# Side-chain replacements in a nanobody against the OmpA-like domain of outer membrane protein class 4

The target is the OmpA-like domain of outer membrane protein class 4 from Neisseria meningitidis serogroup A / serotype 4A.

Target sequence: YVDETISLSAKTLFGFDKDSLRAEAQDNLKVLAQRLGQTNIQSVRVEGHTDFMGSDKYNQALSERRAYVVANNLVSNGVPVSRISAVGLGESQAQMTQVCEAEVAKLGAKVSKAKKREALIACIEPDRRVDVKIRSIV

Starting nanobody, numbered sequentially along the chain: EVQLVESGGGLVQPGRSLTLSCAASGFTISAKFMGWYRQAPGKQRELVAAIIDGRTYYADSVKGRFTISRDNAKNSIYLQMNSLRPEDTALYYCAASFYYEFYSTTYWGQGTQVTVSS

Structure prediction before any mutation:
Amino acid sequence: YVDETISLSAKTLFGFDKDSLRAEAQDNLKVLAQRLGQTNIQSVRVEGHTDFMGSDKYNQALSERRAYVVANNLVSNGVPVSRISAVGLGESQAQMTQVCEAEVAKLGAKVSKAKKREALIACIEPDRRVDVKIRSIV
Amino acid sequence: EVQLVESGGGLVQPGRSLTLSCAASGFTISAKFMGWYRQAPGKQRELVAAIIDGRTYYADSVKGRFTISRDNAKNSIYLQMNSLRPEDTALYYCAASFYYEFYSTTYWGQGTQVTVSS
């Protein structure tokens, strides 16, 4: 078998309401689903992820909704429902926190708290994503 | 079709060396992110070493002991592991990542077991 992880940023997937797909994202997910339809899919796991900011309960719920929305789009475009699962992982696998906090600390005391927060939010962006983990039989 | 096949794992004594190989097919490795990851039982998979645009990266835990290399003619990458320690015991994966405007994708090998024990 072949294992593949597809990572999609939340910024490119979701609009202002944080859990509805952008029109462009729907089109791009359709193309992805068509590519997957050309393989012998054994399983597809859709994982929602957040950064560390916000409460655990909020992040868990948001990540679950995001995973569900992406999985539903893939199913509507031909991915077999019997082979796909969706889960939210909240911030439990956030990986950018320490690196980005260290980088922001390098900005020094002359940079305002608001600007440091903006820099932190931008730096941790890769933790805001949906991963699609695929096992295919070759 | 992209495939990655690792080999070279085994049981070795602490302080000894081992060379892992990863043969790639279905793509040319010269223009891609290529790396070695490892996963010990109960832990998350972690990046150990990578080649990106001709530059190398090493995790702090393996710096000075491990060396990643690439042979474009054989479409293969290697991990030379020297001075092995029991904490290096893990399933080692070769990975290739591709970056697109909308998403990125990482392909994984099946892994090769490295066990460092007396």

All structures and changes in binding described here come from computation, not measurement.

(1) The first variant combines S104N and T106L in the binder's CDR3 and is predicted to impair binding severely. In the starting design, S104 and T106 form main-chain hydrogen bonds with target S7 and T5, respectively, in the manner of paired β-strands. With both replaced, the nanobody cannot be placed reliably on the target, so there are no new contacts to interpret. Side chains can influence such pairing through their conformational preferences, but this variant does not show which replacement is responsible. The starting design remains the baseline.

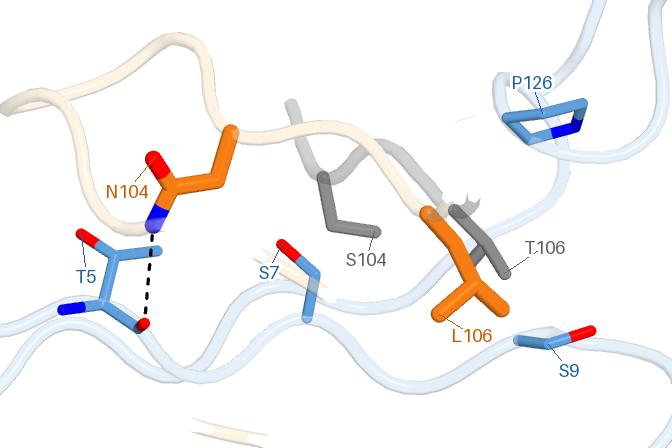
S104N and T106L near target T5, S7, S9 and P126, with the old binder laid onto the new pose, old side chains in gray, new ones in orange and target residues in blue. Here and below, any dashes link polar atoms that lie close in one sampled model; the text goes by what most predictions agree on, which may be fewer bonds.

(2) With the single CDR3 replacement F102V, computed binding goes down sharply. The baseline phenylalanine lies against target L8, T12, L13, A25, N28 and L29, a largely hydrophobic patch where a strand meets helical segments. The valine variant yields no dependable model of the complex. Valine is also hydrophobic, but it is short and β-branched, and it probably cannot cover the surface that the aromatic ring reaches. F102 is retained.

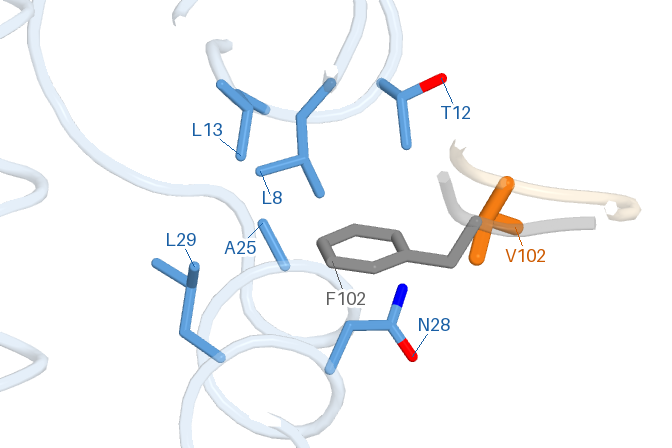
F102V with target L8, T12, L13, A25, N28 and L29.

(3) Pairing I29G in CDR1 with S104K in CDR3 is predicted to be tolerated, with binding essentially unchanged. Neither residue at position 29 engages the target consistently. K104 preserves the main-chain bond to target S7 and also rests against that residue. Elsewhere, binder R55 gains a salt bridge to target E103 but approaches the similarly charged target K106, and binder Y57 gains a hydrogen bond to target Q98. Binder F102 loses contact with target L29, and binder T105 loses its hydrogen bonds to target E4 and T5. These gains and losses may offset each other, and the variant is not carried forward.

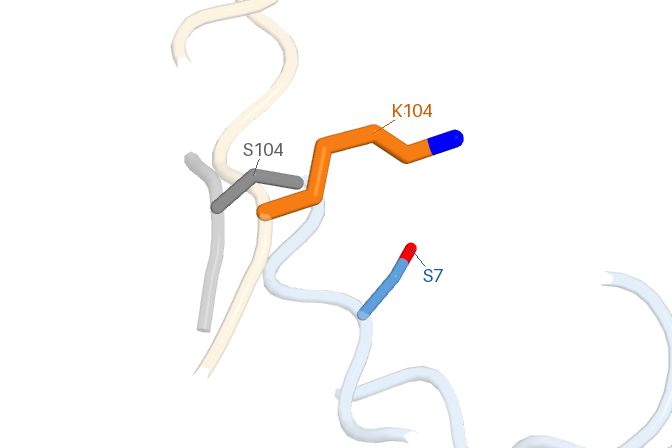
S104K beside target S7.

(4) The adjacent CDR3 replacements F102M and Y103G are together predicted to be highly damaging. In the baseline, F102 occupies the hydrophobic patch while Y103 covers target I6 and L8 on the strand. The variant removes both rings, and no trustworthy binding geometry emerges. Lost nonpolar contact and the added flexibility of glycine are plausible causes, although the two replacements cannot be separated here. Both are discarded.

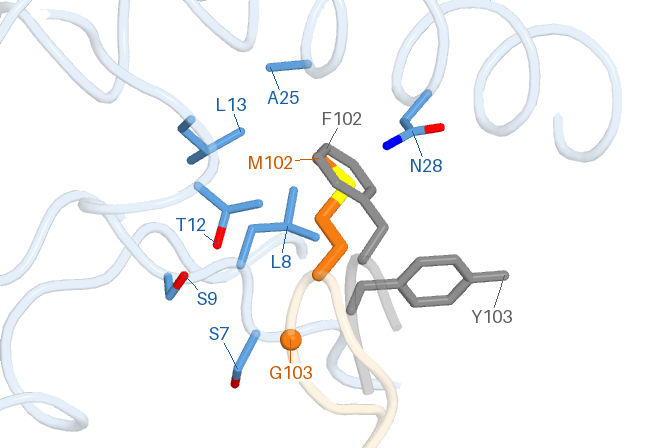
F102M and Y103G with target S7, L8, S9, T12, L13, A25 and N28.

(5) T105S, in CDR3, is predicted to improve binding. The threonine lies against target E4 and hydrogen bonds both to it and to the main chain of target T5. Serine keeps only the hydrogen bond to E4, so the contacts alone do not explain the gain. One interpretation is that space beside the target strand is limited, and that a hydroxyl fits more easily without threonine's methyl group. This variant becomes the baseline.

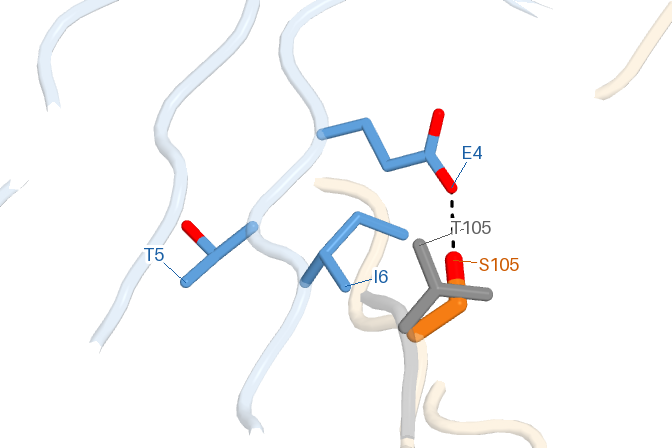
T105S with target E4, T5 and I6.

(6) Computed binding falls steeply when S105H and Y107N are introduced together in CDR3. H105 still hydrogen bonds to target E4 and now presses against E4 and I6. Whereas Y107 lies over target V2 and E4 and hydrogen bonds to E4, the shorter N107 only grazes D3 and E4. In the binder framework, W108 loses its main-chain bond to target D3, Y37 gains a hydrogen bond to target Q95, and Q44 exchanges close contact with target Q93 for a hydrogen bond. Binder R55 also comes near the positive charge of target K106. The pattern suggests that this end of the strand pairing loosens, whether from added bulk at 105, the missing ring at 107, or both. The baseline is unchanged.

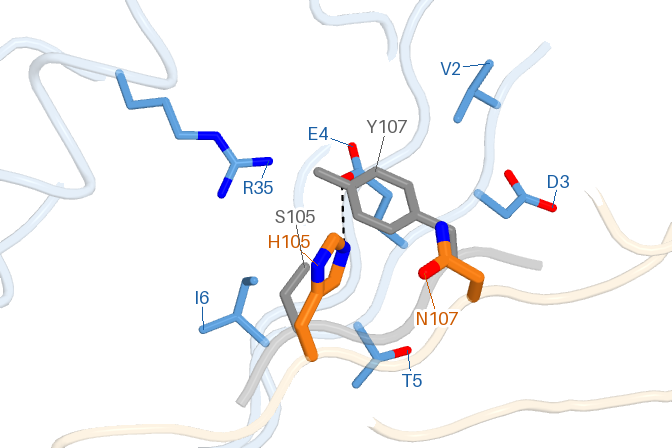
S105H and Y107N with target V2, D3, E4, T5, I6 and R35.

(7) A variant carrying F33E in CDR1 and S104K in CDR3 is predicted to be advantageous. Position 33 has no persistent partner on the target as either phenylalanine or glutamate. K104 again maintains the main-chain bond to target S7 and adds close contact with it. That contact might help, but S104K brings no net gain alongside I29G in variant 3, and F33E is not tested alone. The benefit can therefore be assigned only to the pair, and both replacements join T105S in the baseline.

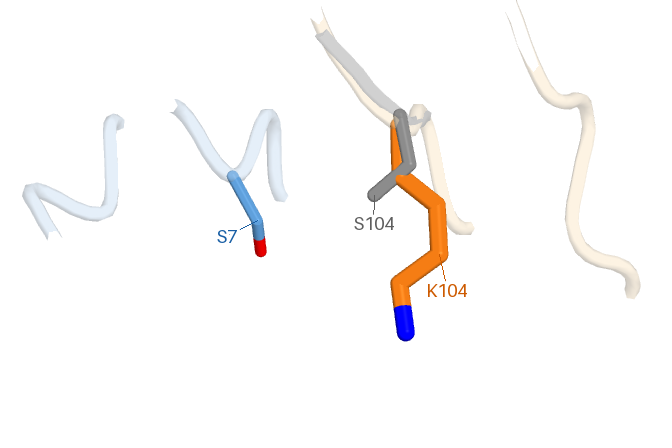
S104K and the neighboring target residue S7.

(8) The CDR2 replacement I52R is predicted to be harmless but offers no gain. Neither isoleucine nor arginine makes lasting contact with the target. Elsewhere in the model, binder Y107 acquires a hydrogen bond to target R35, while binder F102 loses contact with target L13 and L29. The neutral result is consistent with a position outside the interface that can accommodate a charge. The baseline keeps I52.

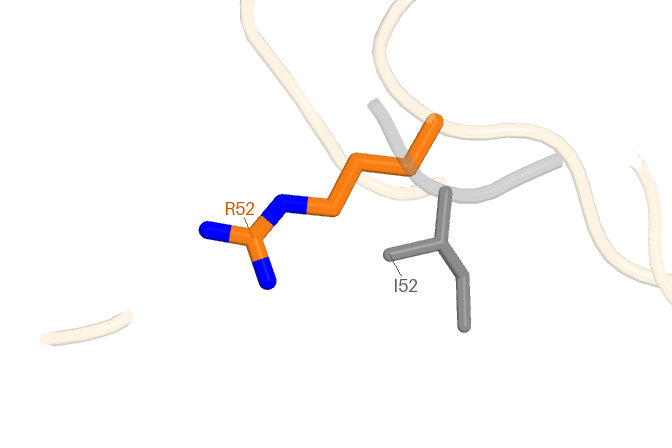
I52R, with no target residue close enough to be drawn.

(9) F102I combined with S105Q, both in CDR3, is predicted to be very harmful. Isoleucine reaches only target T12 and N28, giving up the nonpolar contacts that phenylalanine makes with L8, L13, A25 and L29. Q105 retains the hydrogen bond to target E4 and extends to I6, but binder Y107 loses its own bond to E4. New contacts of binder Q3 with target V138 and binder W108 with target E4 evidently do not compensate. Poor coverage of the hydrophobic patch would agree with variant 2, although the larger residue at 105 may also contribute. Neither replacement is kept.

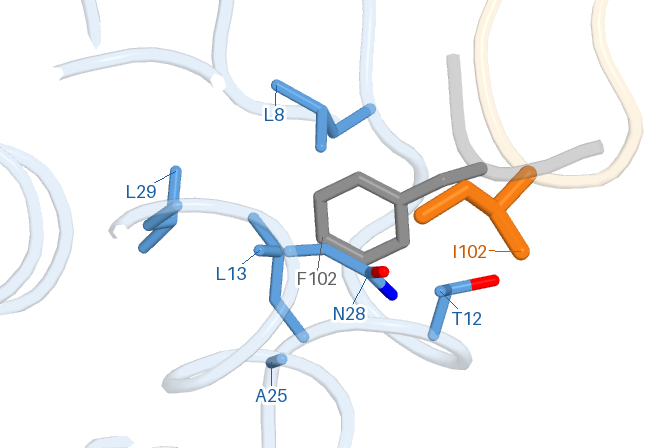
F102I with target L8, T12, L13, A25, N28 and L29.

(10) T106Q, in CDR3, leaves computed binding about where it is. Glutamine forms the same main-chain hydrogen bond with target T5 as threonine, and the only loss is the contact between binder F102 and target L13. Position 106 appears to contribute chiefly through its backbone, which would explain why a longer polar side chain is acceptable. This tolerance need not extend to the leucine of variant 1. T106 stays in the baseline.

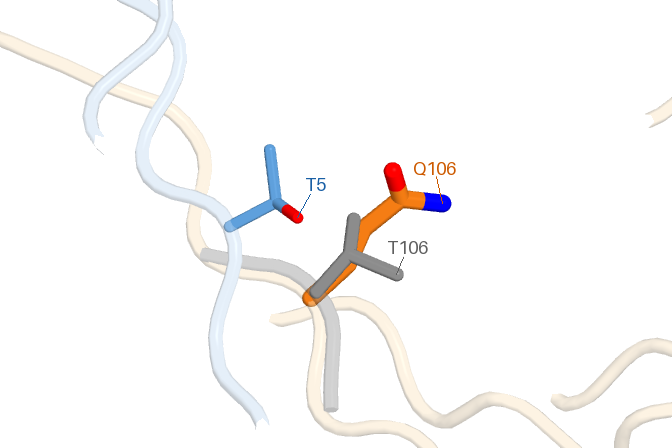
T106Q beside target T5.

(11) The CDR3 replacement K104N is predicted to be tolerated, with no appreciable change in binding. Asparagine gives up lysine's extra contact with target S7 but preserves the main-chain bond, suggesting that the extra contact matters little. The result also points to T106L, or its combination with S104N, as the likelier source of damage in variant 1, although the two backgrounds differ. The baseline retains K104.

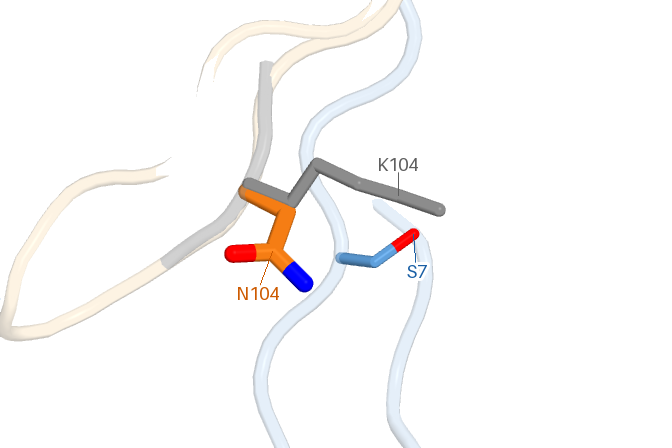
K104N beside target S7.

(12) Introducing K104E and S105I into CDR3 is predicted to impair binding greatly. E104 keeps only the main-chain bond to target S7. I105 sits against target E4 and I6, but it has no hydroxyl to reproduce serine's hydrogen bond to E4. Binder F102 also loses contact with target L8, L13 and A25, while binder Y57 meets target V99 and E103 and binder R55 nears the like charge of target K106. A bulky residue at 105 may shift the loop and partly unseat F102, though an effect of the charge reversal at 104 cannot be excluded. The variant is set aside.

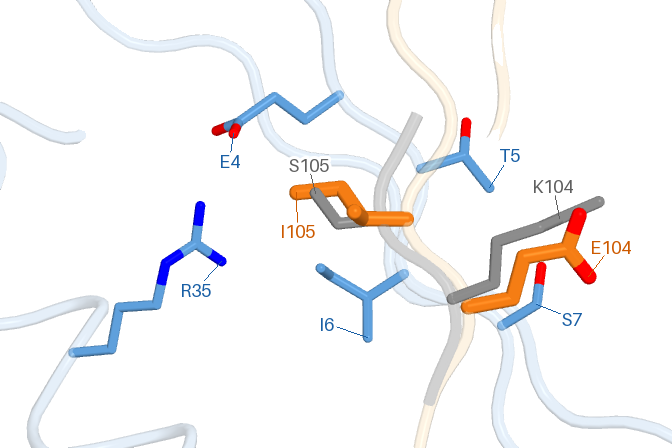
S105I and K104E with target E4, T5, I6, S7 and R35.

(13) With F102M as the only replacement, computed binding goes down. In this CDR3 position, methionine touches target T12, E24 and N28, but not the nonpolar L8, L13, A25 and L29 reached by phenylalanine. A flexible hydrophobic chain thus seems an incomplete substitute for a broad, flat ring. The penalty is smaller than in variant 4, which suggests that Y103G adds to the damage there, although the baseline has since changed. F102 is again retained.

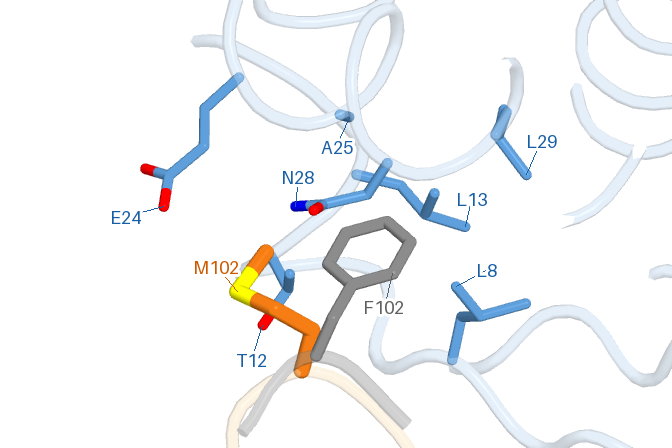
F102M with target L8, T12, L13, E24, A25, N28 and L29.

(14) I29S in CDR1 and E101P in CDR3 are jointly predicted to be harmless, leaving binding at about the baseline level. Neither position interacts consistently with the target before or after replacement. Proline restricts the backbone immediately before binder F102, yet the contacts of that residue are preserved, so the loop apparently accommodates the constraint. Neither replacement is adopted.

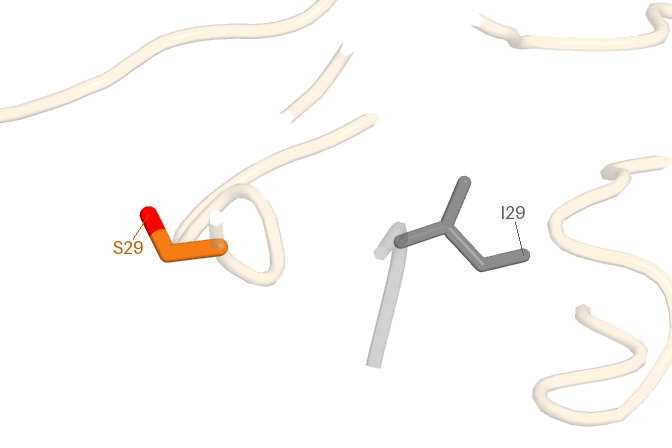
I29S, with the old binder laid onto the new pose and no target residue near enough to be drawn.

(15) Y57R, in CDR2, is predicted to be slightly helpful. Neither the baseline tyrosine nor the arginine holds a stable contact with the target, so the contacts leave this small gain unexplained. A longer-range electrostatic effect is possible but speculative. Y57R is carried into the baseline.

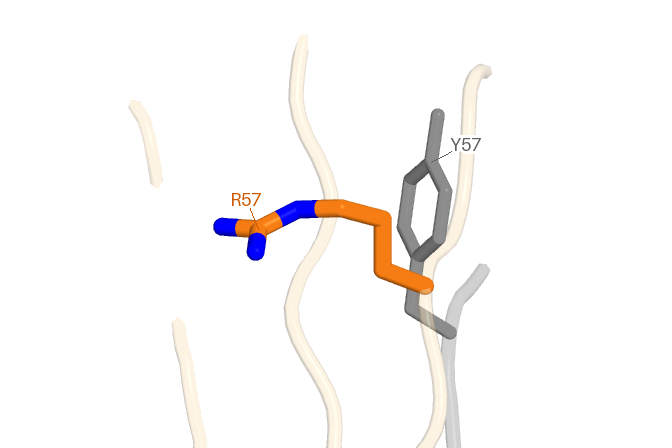
Y57R, with no target residue within drawing distance.

(16) S105T, which restores the starting residue at this CDR3 position, is predicted to impair binding. Threonine rests against target E4 without forming serine's hydrogen bond to it. Binder Y107 also loses its hydrogen bond to E4, while binder W108 gains contact with that residue. Together with variant 5, this shows a predicted preference for serine in two backgrounds. Because threonine does bond to E4 in the starting design, an awkward fit of its methyl group is a more consistent interpretation than the missing bond alone. S105 is kept.

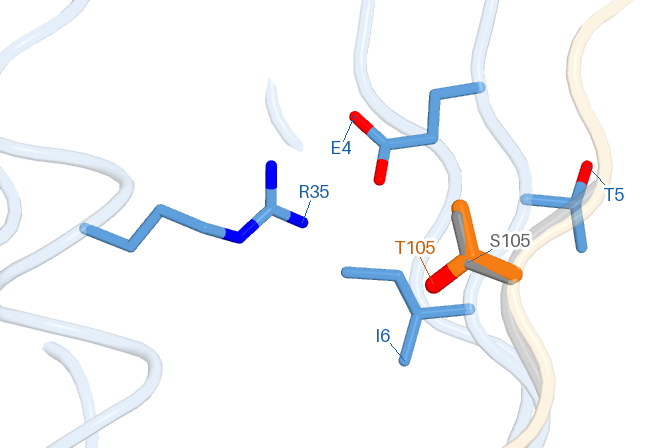
S105T with target E4, T5, I6 and R35.

The best design overall is variant 15, which carries F33E, Y57R, S104K and T105S. Its predicted binding is far better than that of the starting design, and its interface is modelled with confidence.

Final sequence: EVQLVESGGGLVQPGRSLTLSCAASGFTISAKEMGWYRQAPGKQRELVAAIIDGRTRYADSVKGRFTISRDNAKNSIYLQMNSLRPEDTALYYCAASFYYEFYKSTYWGQGTQVTVSS

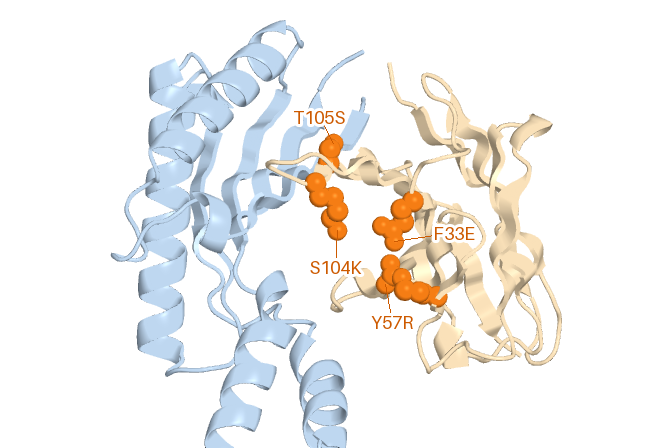
The whole final complex, with the target in pale blue, the binder in pale orange and the side chains that differ from the start as orange spheres.

For this target, the predictions favor a binder that pairs with the strand running from target V2 to L8 and covers the adjoining hydrophobic patch. Binder positions 104, 106 and 108 supply the main-chain hydrogen bonds, to target S7, T5 and D3, respectively. There is some freedom among polar side chains here, with lysine or asparagine acceptable at 104 and threonine or glutamine at 106. Binder Y103 covers target I6 and L8, binder Y107 engages target V2 and E4, and binder W108 adds a hydrogen bond to target T5. These aromatic residues are best preserved, although the two tyrosines are replaced only in combinations and W108 is never varied. The framework contacts of binder E1 with target V138 and binder Q44 with target S92 and Q93 are likewise untested.

The clearest predicted preferences are for phenylalanine at binder position 102, where the ring spans the patch around target L8, L13, A25 and L29, and for serine at 105, where a small hydroxyl-bearing side chain bonds to target E4. The predictions disfavor aliphatic substitutes at 102 and even the modest extra bulk of threonine at 105. Larger residues at 105 and leucine at 106 appear only in strongly disfavored pairs and warrant caution. Binder positions 29, 33, 52, 57 and 101 accept substantial changes in chemistry, but any predicted benefit there has no direct contact to explain it.